An arginine on a β-strand of CopC, the periplasmic copper homeostasis protein of Phenylobacterium sp., marks the site that this nanobody (VHH) is modelled to cover. Phenylalanines, lysines and a methionine share the surface with it.

Target sequence: MSPKLAAVLLTLAASSLGGAAQAHAYLESAAPAVDGMSAPPAEIRITFSEEIVTKFSGLTLKNGAGKKVAVGKPKAGADKSVLIVPVKAKLAPGPYDVEWFCVSADTHRMKGHYRFTVR

Starting nanobody: QVQLVESGGGLVQAGGSLRLSCAASGSIFNSDFMGWYRQAPGKQRELVAVIINGEITRYADSVEGRSTISSDNAKNTVYLQLSSLKPEDTAVYYCNALIVSRGVPYSQEDYWGQGTQVTVSS

Predicted complex (target, then binder):
């Protein structure tokens, strides 16, 4: 890609698809991992691309039957980009859907969804 | 067409109460985020309270314990009840709604009202 046109994709790690999220928080990683398998977790951790406001951030958890699973109060990690949500119940094996929402430090709002599986 | 209409602002004595209302069109009312921002003169706009998925409420520290966000589905209206008002609560209060499409790709539509002035006299 030429420098004029290539500004589209190659040297810009943060803007490669859809010009998305230059100013917005998005999910960088999670534990349990996005689309991953794990032992029953005691908590769900989400690392966002930027600092978030924990007070306005959180998630809901549903099992494979679509039933809400109890989660605890969201906590900040040591890194202010990390959201930690305790899991109140021991999770049975199967798929789980995480619906997350966050507010970045600059007050932008984002929402997303991912799945993990408990073995 | 007007999609969010705030009301209920005005002049109030310190220690008093107000209820702000935000009437939304039906399609906007079911937003993923609905809530209230405020902007005082010379300050950045700040998030005051939000109701998420019509269910989960969150509050800024500055108003926690003296504010309640709620909704009335029959009237497509979101309320912010403020009590124990202080002079520092003086601001223009804006209703806001955010719709996040779950399609591929995800998209977001952000809606703002025109604002309602709250003035707290000491």
């Amino acid at each position: 890609m030429s420098p004029k046109l290539a500004a589209v994709l190659l040297t810009l790690a943060a803007s490669s698809l859809g010009g998305a999220a230059q100013a917005h928080a998005y999910l960088e990683s999670a534990a349990p991992a996005v689309d991953g398998m794990s032992a029953p977790p005691a908590e769900i951790r989400i690392t966002f691309s930027e600092e978030i406001v924990t007070k306005f951030s959180g998630l809901t958890l549903k099992n494979g039957a679509g039933k809400k699973v109890a989660v605890g109060k969201p906590k900040a990690g040591a890194d202010k980009s990390v959201l930690i949500v305790p899991v109140k119940a021991k999770l049975a094996p199967g798929p789980y859907d995480v619906e997350w929402f966050c507010v970045s430090a600059d007050t932008h709002r984002m929402k997303g969804h991912y799945r993990f599986t408990v073995r | 067409q007007v999609q969010l209409v705030e009301s209920g602002g005005g002049l109030v004595q310190a220690g008093g109460s107000l209820r702000l209302s935000c009437a939304a069109s039906g399609s906007i009312f079911n937003s993923d985020f609905m809530g209230w921002y405020r902007q005082a003169p010379g300050k950045q706009r700040e998030l005051v309270a939000v109701i998420i998925n019509g269910e989960i409420t969150r509050y800024a520290d500055s108003v926690e314990g003296r504010s309640t966000i709620s909704s009335d589905n029959a009237k497509n209206t979101v309320y912010l009840q403020l009590s124990s008002l202080k002079p520092e609560d003086t601001a223009v209060y804006y209703c806001n709604a955010l719709i996040v499409s779950r399609g591929v790709p995800y998209s977001q539509e952000d809606y703002w009202g025109q604002g309602t002035q709250v003035t707290v006299s000491s």

All structures and outcomes here are computed, and none has been confirmed by experiment. Numbering runs sequentially along each chain and follows no antibody scheme. Each mutant is built on and compared with the template, the best design so far, which is initially the starting nanobody.

## Arginine at 96

What does Asn96→Arg do in the binder's CDR3? The mutant underperforms in silico and is dropped. Asn96 hydrogen-bonds to the target's Arg109, whereas the mutant cannot be placed reliably on CopC. A likely cause is that a long, positive side chain now faces another arginine.

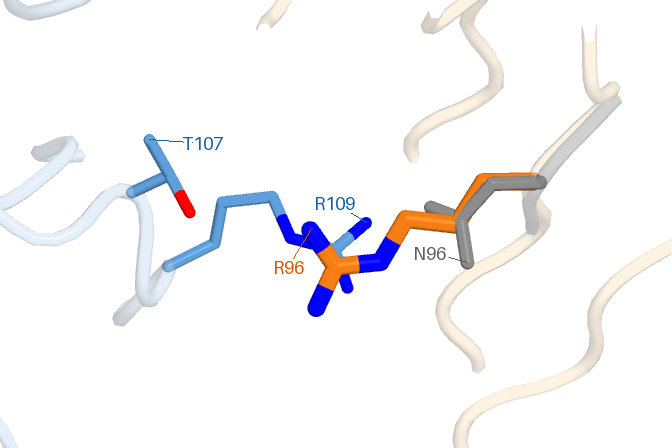
Asn96→Arg is overlaid on the template's pose, with the old side chain in gray, the new one in orange and the target's Thr107 and Arg109 in blue. Each close-up shows one of several predicted models, with close polar atoms joined by dashes; a bond that most other predictions lack is treated as absent in the text.

## Methionine at 58

How does the binder take Arg58→Met in CDR2? The modelled interaction gets weaker, so arginine stays. Arg58 lies against the target's Phe56 and hydrogen-bonds to the backbone of its Lys55. The mutant's position is uncertain, but methionine cannot donate that hydrogen bond, which may explain the loss.

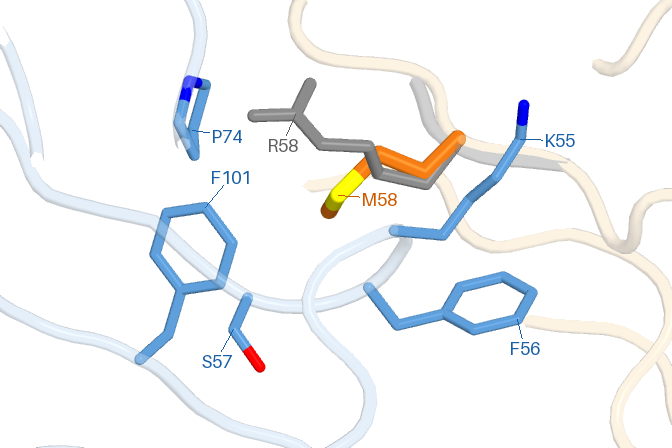
Arg58→Met is overlaid on the template's pose near the target's Lys55, Phe56, Ser57 and Phe101.

## Glutamate at 108

Does Gln108→Glu in CDR3 make a difference? The mutant performs about like the template and is not kept. Gln108 rests on the target's Met110, while glutamate only grazes its His24, Arg109 and Met110, forming no salt bridge. The binder's Tyr37 also loses its hydrogen bond to the backbone of target Thr107, and binder Leu47 parts from target Val103, at no evident net cost.

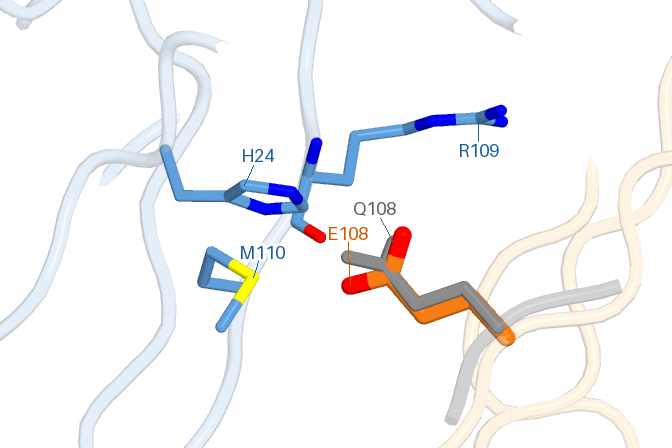
Gln108→Glu appears beside the target's His24, Arg109 and Met110, with the template overlaid on the mutant's pose.

## Phenylalanine at 59

What happens when Tyr59→Phe removes a hydroxyl from CDR2? The modelled interface holds steady, and the template stands. Either ring merely brushes the target's Lys55 and Phe56, so the hydroxyl appears to contribute little.

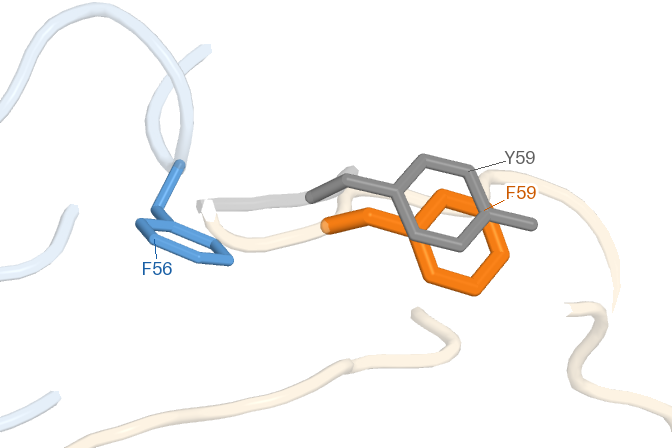
Tyr59→Phe is shown with the target's Phe56.

## Glutamate at 53

What comes of placing an acid in CDR2 with Asn53→Glu? The modelled interaction is essentially unchanged, and asparagine remains. Its hydrogen bond to the target's Lys111 becomes a salt bridge in the mutant, but the new carboxylate also sits near the target's Glu99. Attraction and repulsion may roughly cancel.

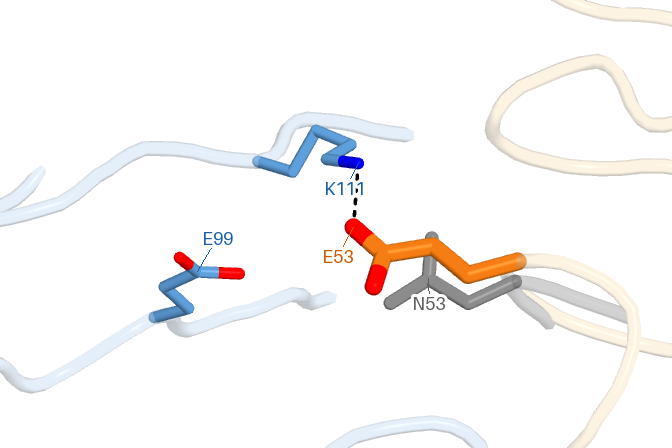
Asn53→Glu is shown with the target's Glu99 and Lys111.

## Isoleucine at 100

How does Val100→Ile, which adds one carbon to CDR3, fare? The modelled interface improves, and this mutant becomes the template. Valine contacts the target's Lys111, and isoleucine reaches the neighbouring Met110 as well.

The added nonpolar contact seems to outweigh losses elsewhere. Binder Phe33 leaves target Lys111, binder Leu47 leaves target Val103, and binder Tyr37 gives up its bond to the backbone of target Thr107.

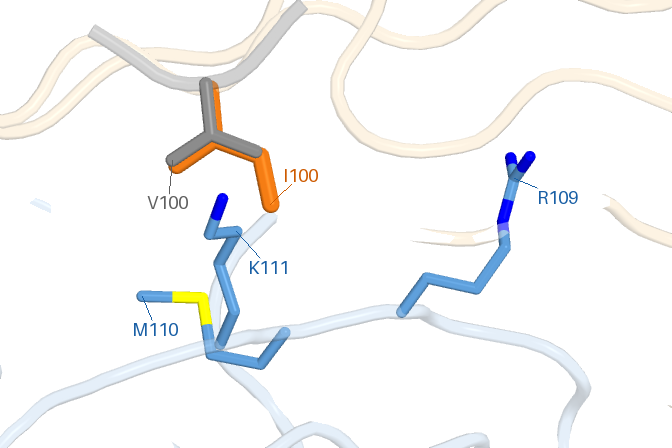
Val100→Ile appears beside the target's Arg109, Met110 and Lys111, with the earlier binder overlaid on the mutant's pose.

## Glutamate at 108 again

What does Gln108→Glu do now that the binder carries Ile100? Again the mutant matches the template in silico and is set aside. In this template Gln108 hydrogen-bonds to the backbone of the target's Arg109, a residue that glutamate only skims. That bond therefore looks dispensable.

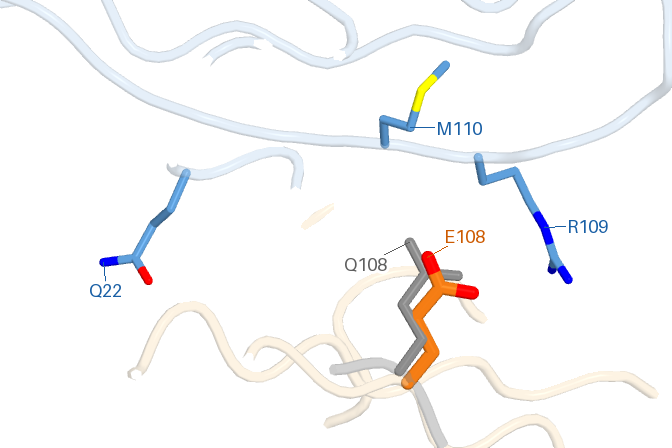
Gln108→Glu is shown with the target's Gln22, Arg109 and Met110.

## Aspartate at 96

How does CDR3 respond to Asn96→Asp? The modelled interaction stays about as strong, so the template keeps asparagine. The hydrogen bond to the target's Arg109 gives way to a salt bridge and close packing, and the nanobody shifts.

Binder Phe33 gains contact with target Phe101 and Lys111, and binder Tyr37 regains its bond to target Thr107. In exchange, the binder's Ile100 and Tyr106 leave target Met110, and its Gln108 loses the bond to the backbone of target Arg109. Position 96 seems to accept a small neutral or acidic side chain more readily than arginine.

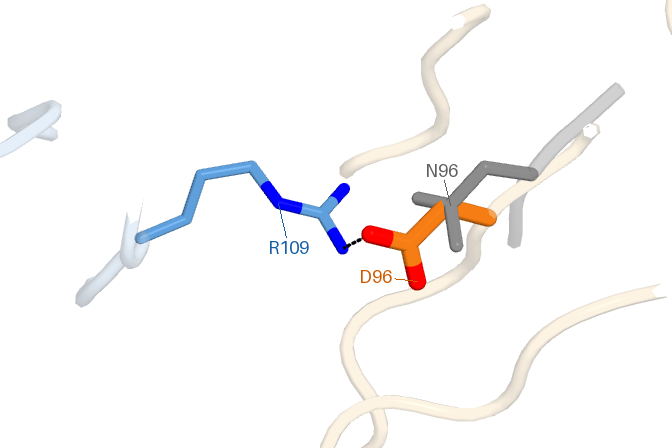
Asn96→Asp is shown with the target's Arg109.

## Asparagines at 106 and 107

What follows from Tyr106→Asn/Ser107→Asn in CDR3? The pair makes no appreciable difference in silico and is not carried forward. Tyr106 leans on the target's Met110, whereas Asn106 makes only glancing contact with its His24. Position 107 has no consistent partner in either form. The tyrosine ring appears to be optional.

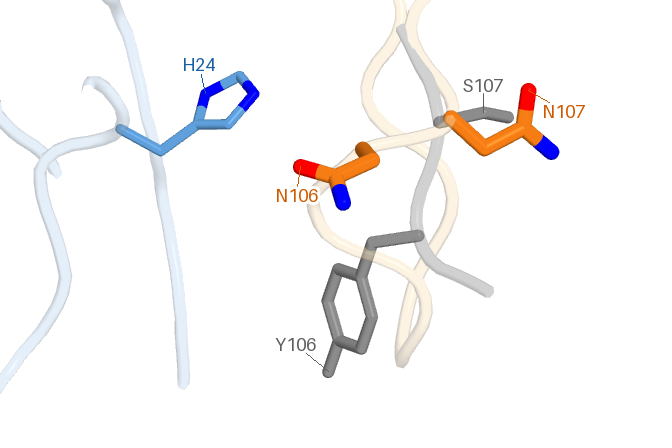
Tyr106→Asn/Ser107→Asn appears near the target's His24, with the template overlaid on the mutant's pose.

## Methionine at 52

Does Ile52→Met, an exchange of hydrophobic residues in CDR2, matter? The modelled interface deteriorates sharply, and isoleucine stays. Ile52 sits against the ring of the target's Phe101, while the mutant has no dependable placement. Shape probably counts here, since a flexible, unbranched chain may fit the ring less well than a compact, branched one.

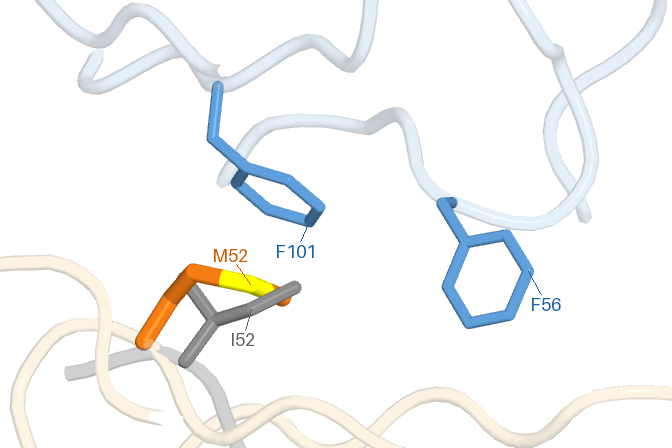
Ile52→Met is shown with the target's Phe56 and Phe101.

## Leucine at 34

What is the effect of Met34→Leu in CDR1? The mutant outperforms the template in silico and replaces it. Neither side chain keeps contact with CopC, though the binder's Arg58 gains a hydrogen bond to the backbone of target Ser57. The effect may be indirect, as contacts at position 34 do not explain it.

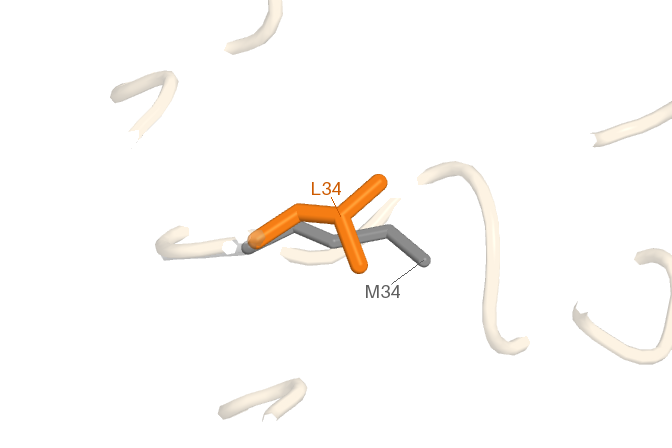
Met34→Leu is shown with no target residue close enough to draw.

## Glutamine at 33, tryptophan at 110

Where does Phe33→Gln/Asp110→Trp, spanning CDR1 and CDR3, lead? The modelled interaction gets much weaker, and both substitutions are discarded. In the template, the binder's Phe33 presses against the target's Arg109, and its Asp110 forms a salt bridge with the same arginine. The mutant's binding geometry is unresolved. Losing the ring, losing the charge or adding tryptophan's bulk could each be responsible, and this mutant cannot separate them.

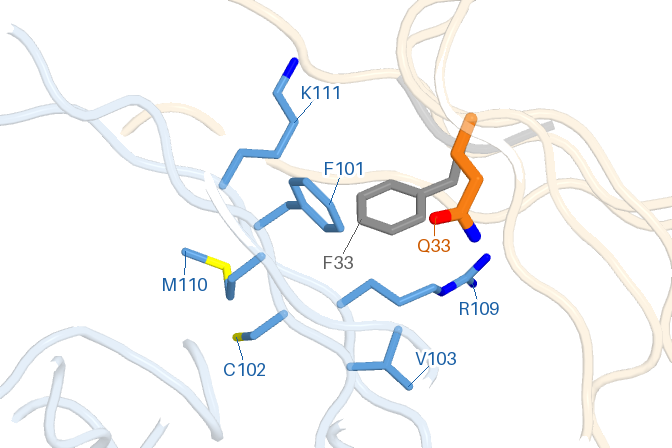
Phe33→Gln is overlaid on the template's pose near the target's Phe101, Val103, Arg109 and Lys111.

## Asparagine at 101, leucine at 102

What does Ser101→Asn/Arg102→Leu bring to CDR3? The modelled interaction gets stronger, and both substitutions enter the template. The binder's Arg102 holds a positive charge near the target's Lys111, whereas leucine nestles against that lysine. Binder position 101 has no lasting contact before or after, and binder Asn53 loses its hydrogen bond to Lys111.

Trading repulsion for nonpolar contact is a plausible explanation, since lysine has a long hydrocarbon stem. Neither substitution is tested alone, however, so the credit belongs to the pair.

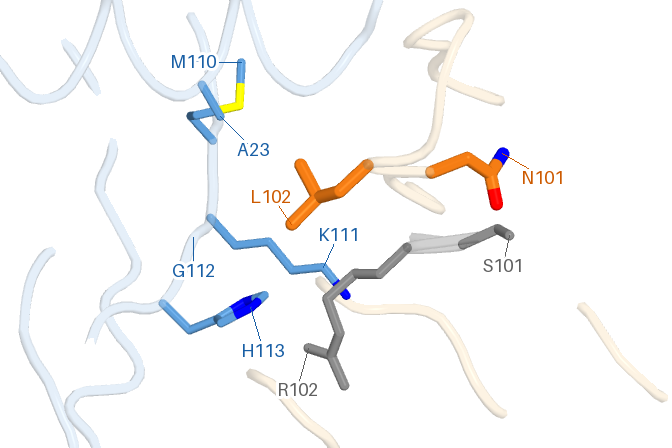
Ser101→Asn/Arg102→Leu is shown with the target's Met110, Lys111, Gly112 and His113.

## Leucine at 56, glycine at 98

How does Ile56→Leu/Leu98→Gly, in CDR2 and CDR3, compare? It underperforms in silico by a wide margin, leaving the template as it is. Binder position 56 touches the target's Phe101 with either side chain. Leu98 lies along the target's Arg109, which glycine scarcely reaches, although binder Ile100 now contacts that arginine. Lost packing and a looser backbone at 98 are reasonable suspects, but a cost at 56 cannot be excluded.

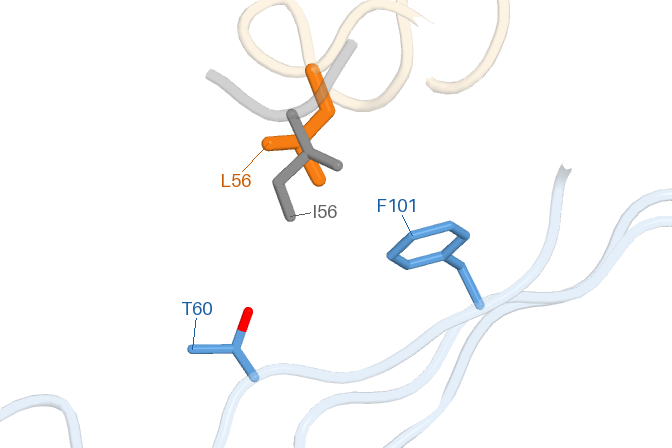
Ile56→Leu is shown with the target's Thr60 and Phe101.

## Glutamate at 58

What if Arg58→Glu reverses a charge in CDR2? The modelled interface deteriorates, and arginine is retained. Arg58 now hydrogen-bonds to the target backbone at Lys55 and Ser57 and lies against the target's Phe56 and Phe101. Glutamate keeps only the Phe56 contact and makes no salt bridge with Lys55. Like methionine, it cannot donate hydrogen bonds, which suggests that this position calls for a long donor.

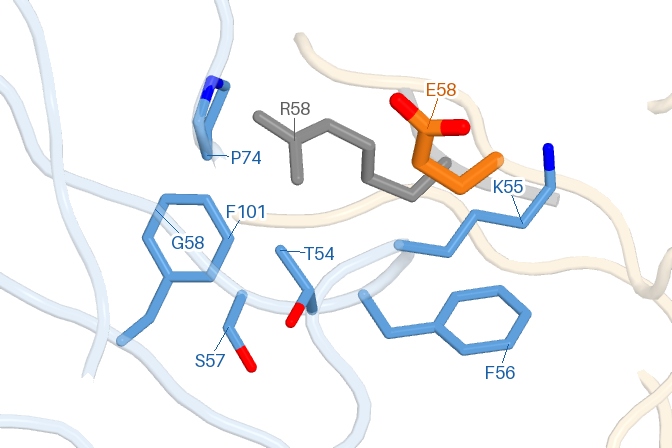
Arg58→Glu is shown with the target's Lys55, Phe56, Ser57 and Phe101.

## The resulting design

Which design comes out best? It carries Met34→Leu/Val100→Ile/Ser101→Asn/Arg102→Leu, far outperforms the starting nanobody in silico, and has a confidently predicted interface.

Final nanobody: QVQLVESGGGLVQAGGSLRLSCAASGSIFNSDFLGWYRQAPGKQRELVAVIINGEITRYADSVEGRSTISSDNAKNTVYLQLSSLKPEDTAVYYCNALIINLGVPYSQEDYWGQGTQVTVSS

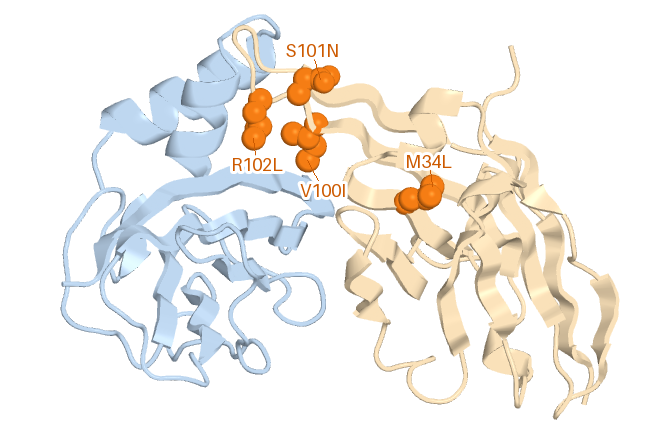
The whole final complex shows CopC in pale blue and the nanobody in pale orange, with side chains that differ from the start as orange spheres.

What does this target want from a binder? Around the target's Arg109, the predictions favor nonpolar support from binder Phe33 and Leu98, an acid at 110, and a small polar or acidic residue at 96. The evidence for 33, 98 and 110 comes only from paired substitutions.

At the target's Phe56 and Phe101, they favor a branched isoleucine at binder position 52 and an arginine at 58 that reaches the target backbone. Along the target's Met110 and Lys111, they favor aliphatic side chains: binder Ile100, and Leu102 in company with Asn101. Leucine is also preferred at binder position 34, away from the interface. Salt bridges from binder Asp32 to target Lys111, binder Glu55 to target Lys68, and binder Asp61 and Glu64 to target Lys55 appear in both the starting and final designs, but are untested.

The predictions argue against arginine at binder position 96, methionine at 52, methionine or glutamate at 58, and stripping away the side chains around the target's Arg109. Although the site is rich in positive charge, extra acids at binder positions 53, 96 and 108 bring no predicted gain.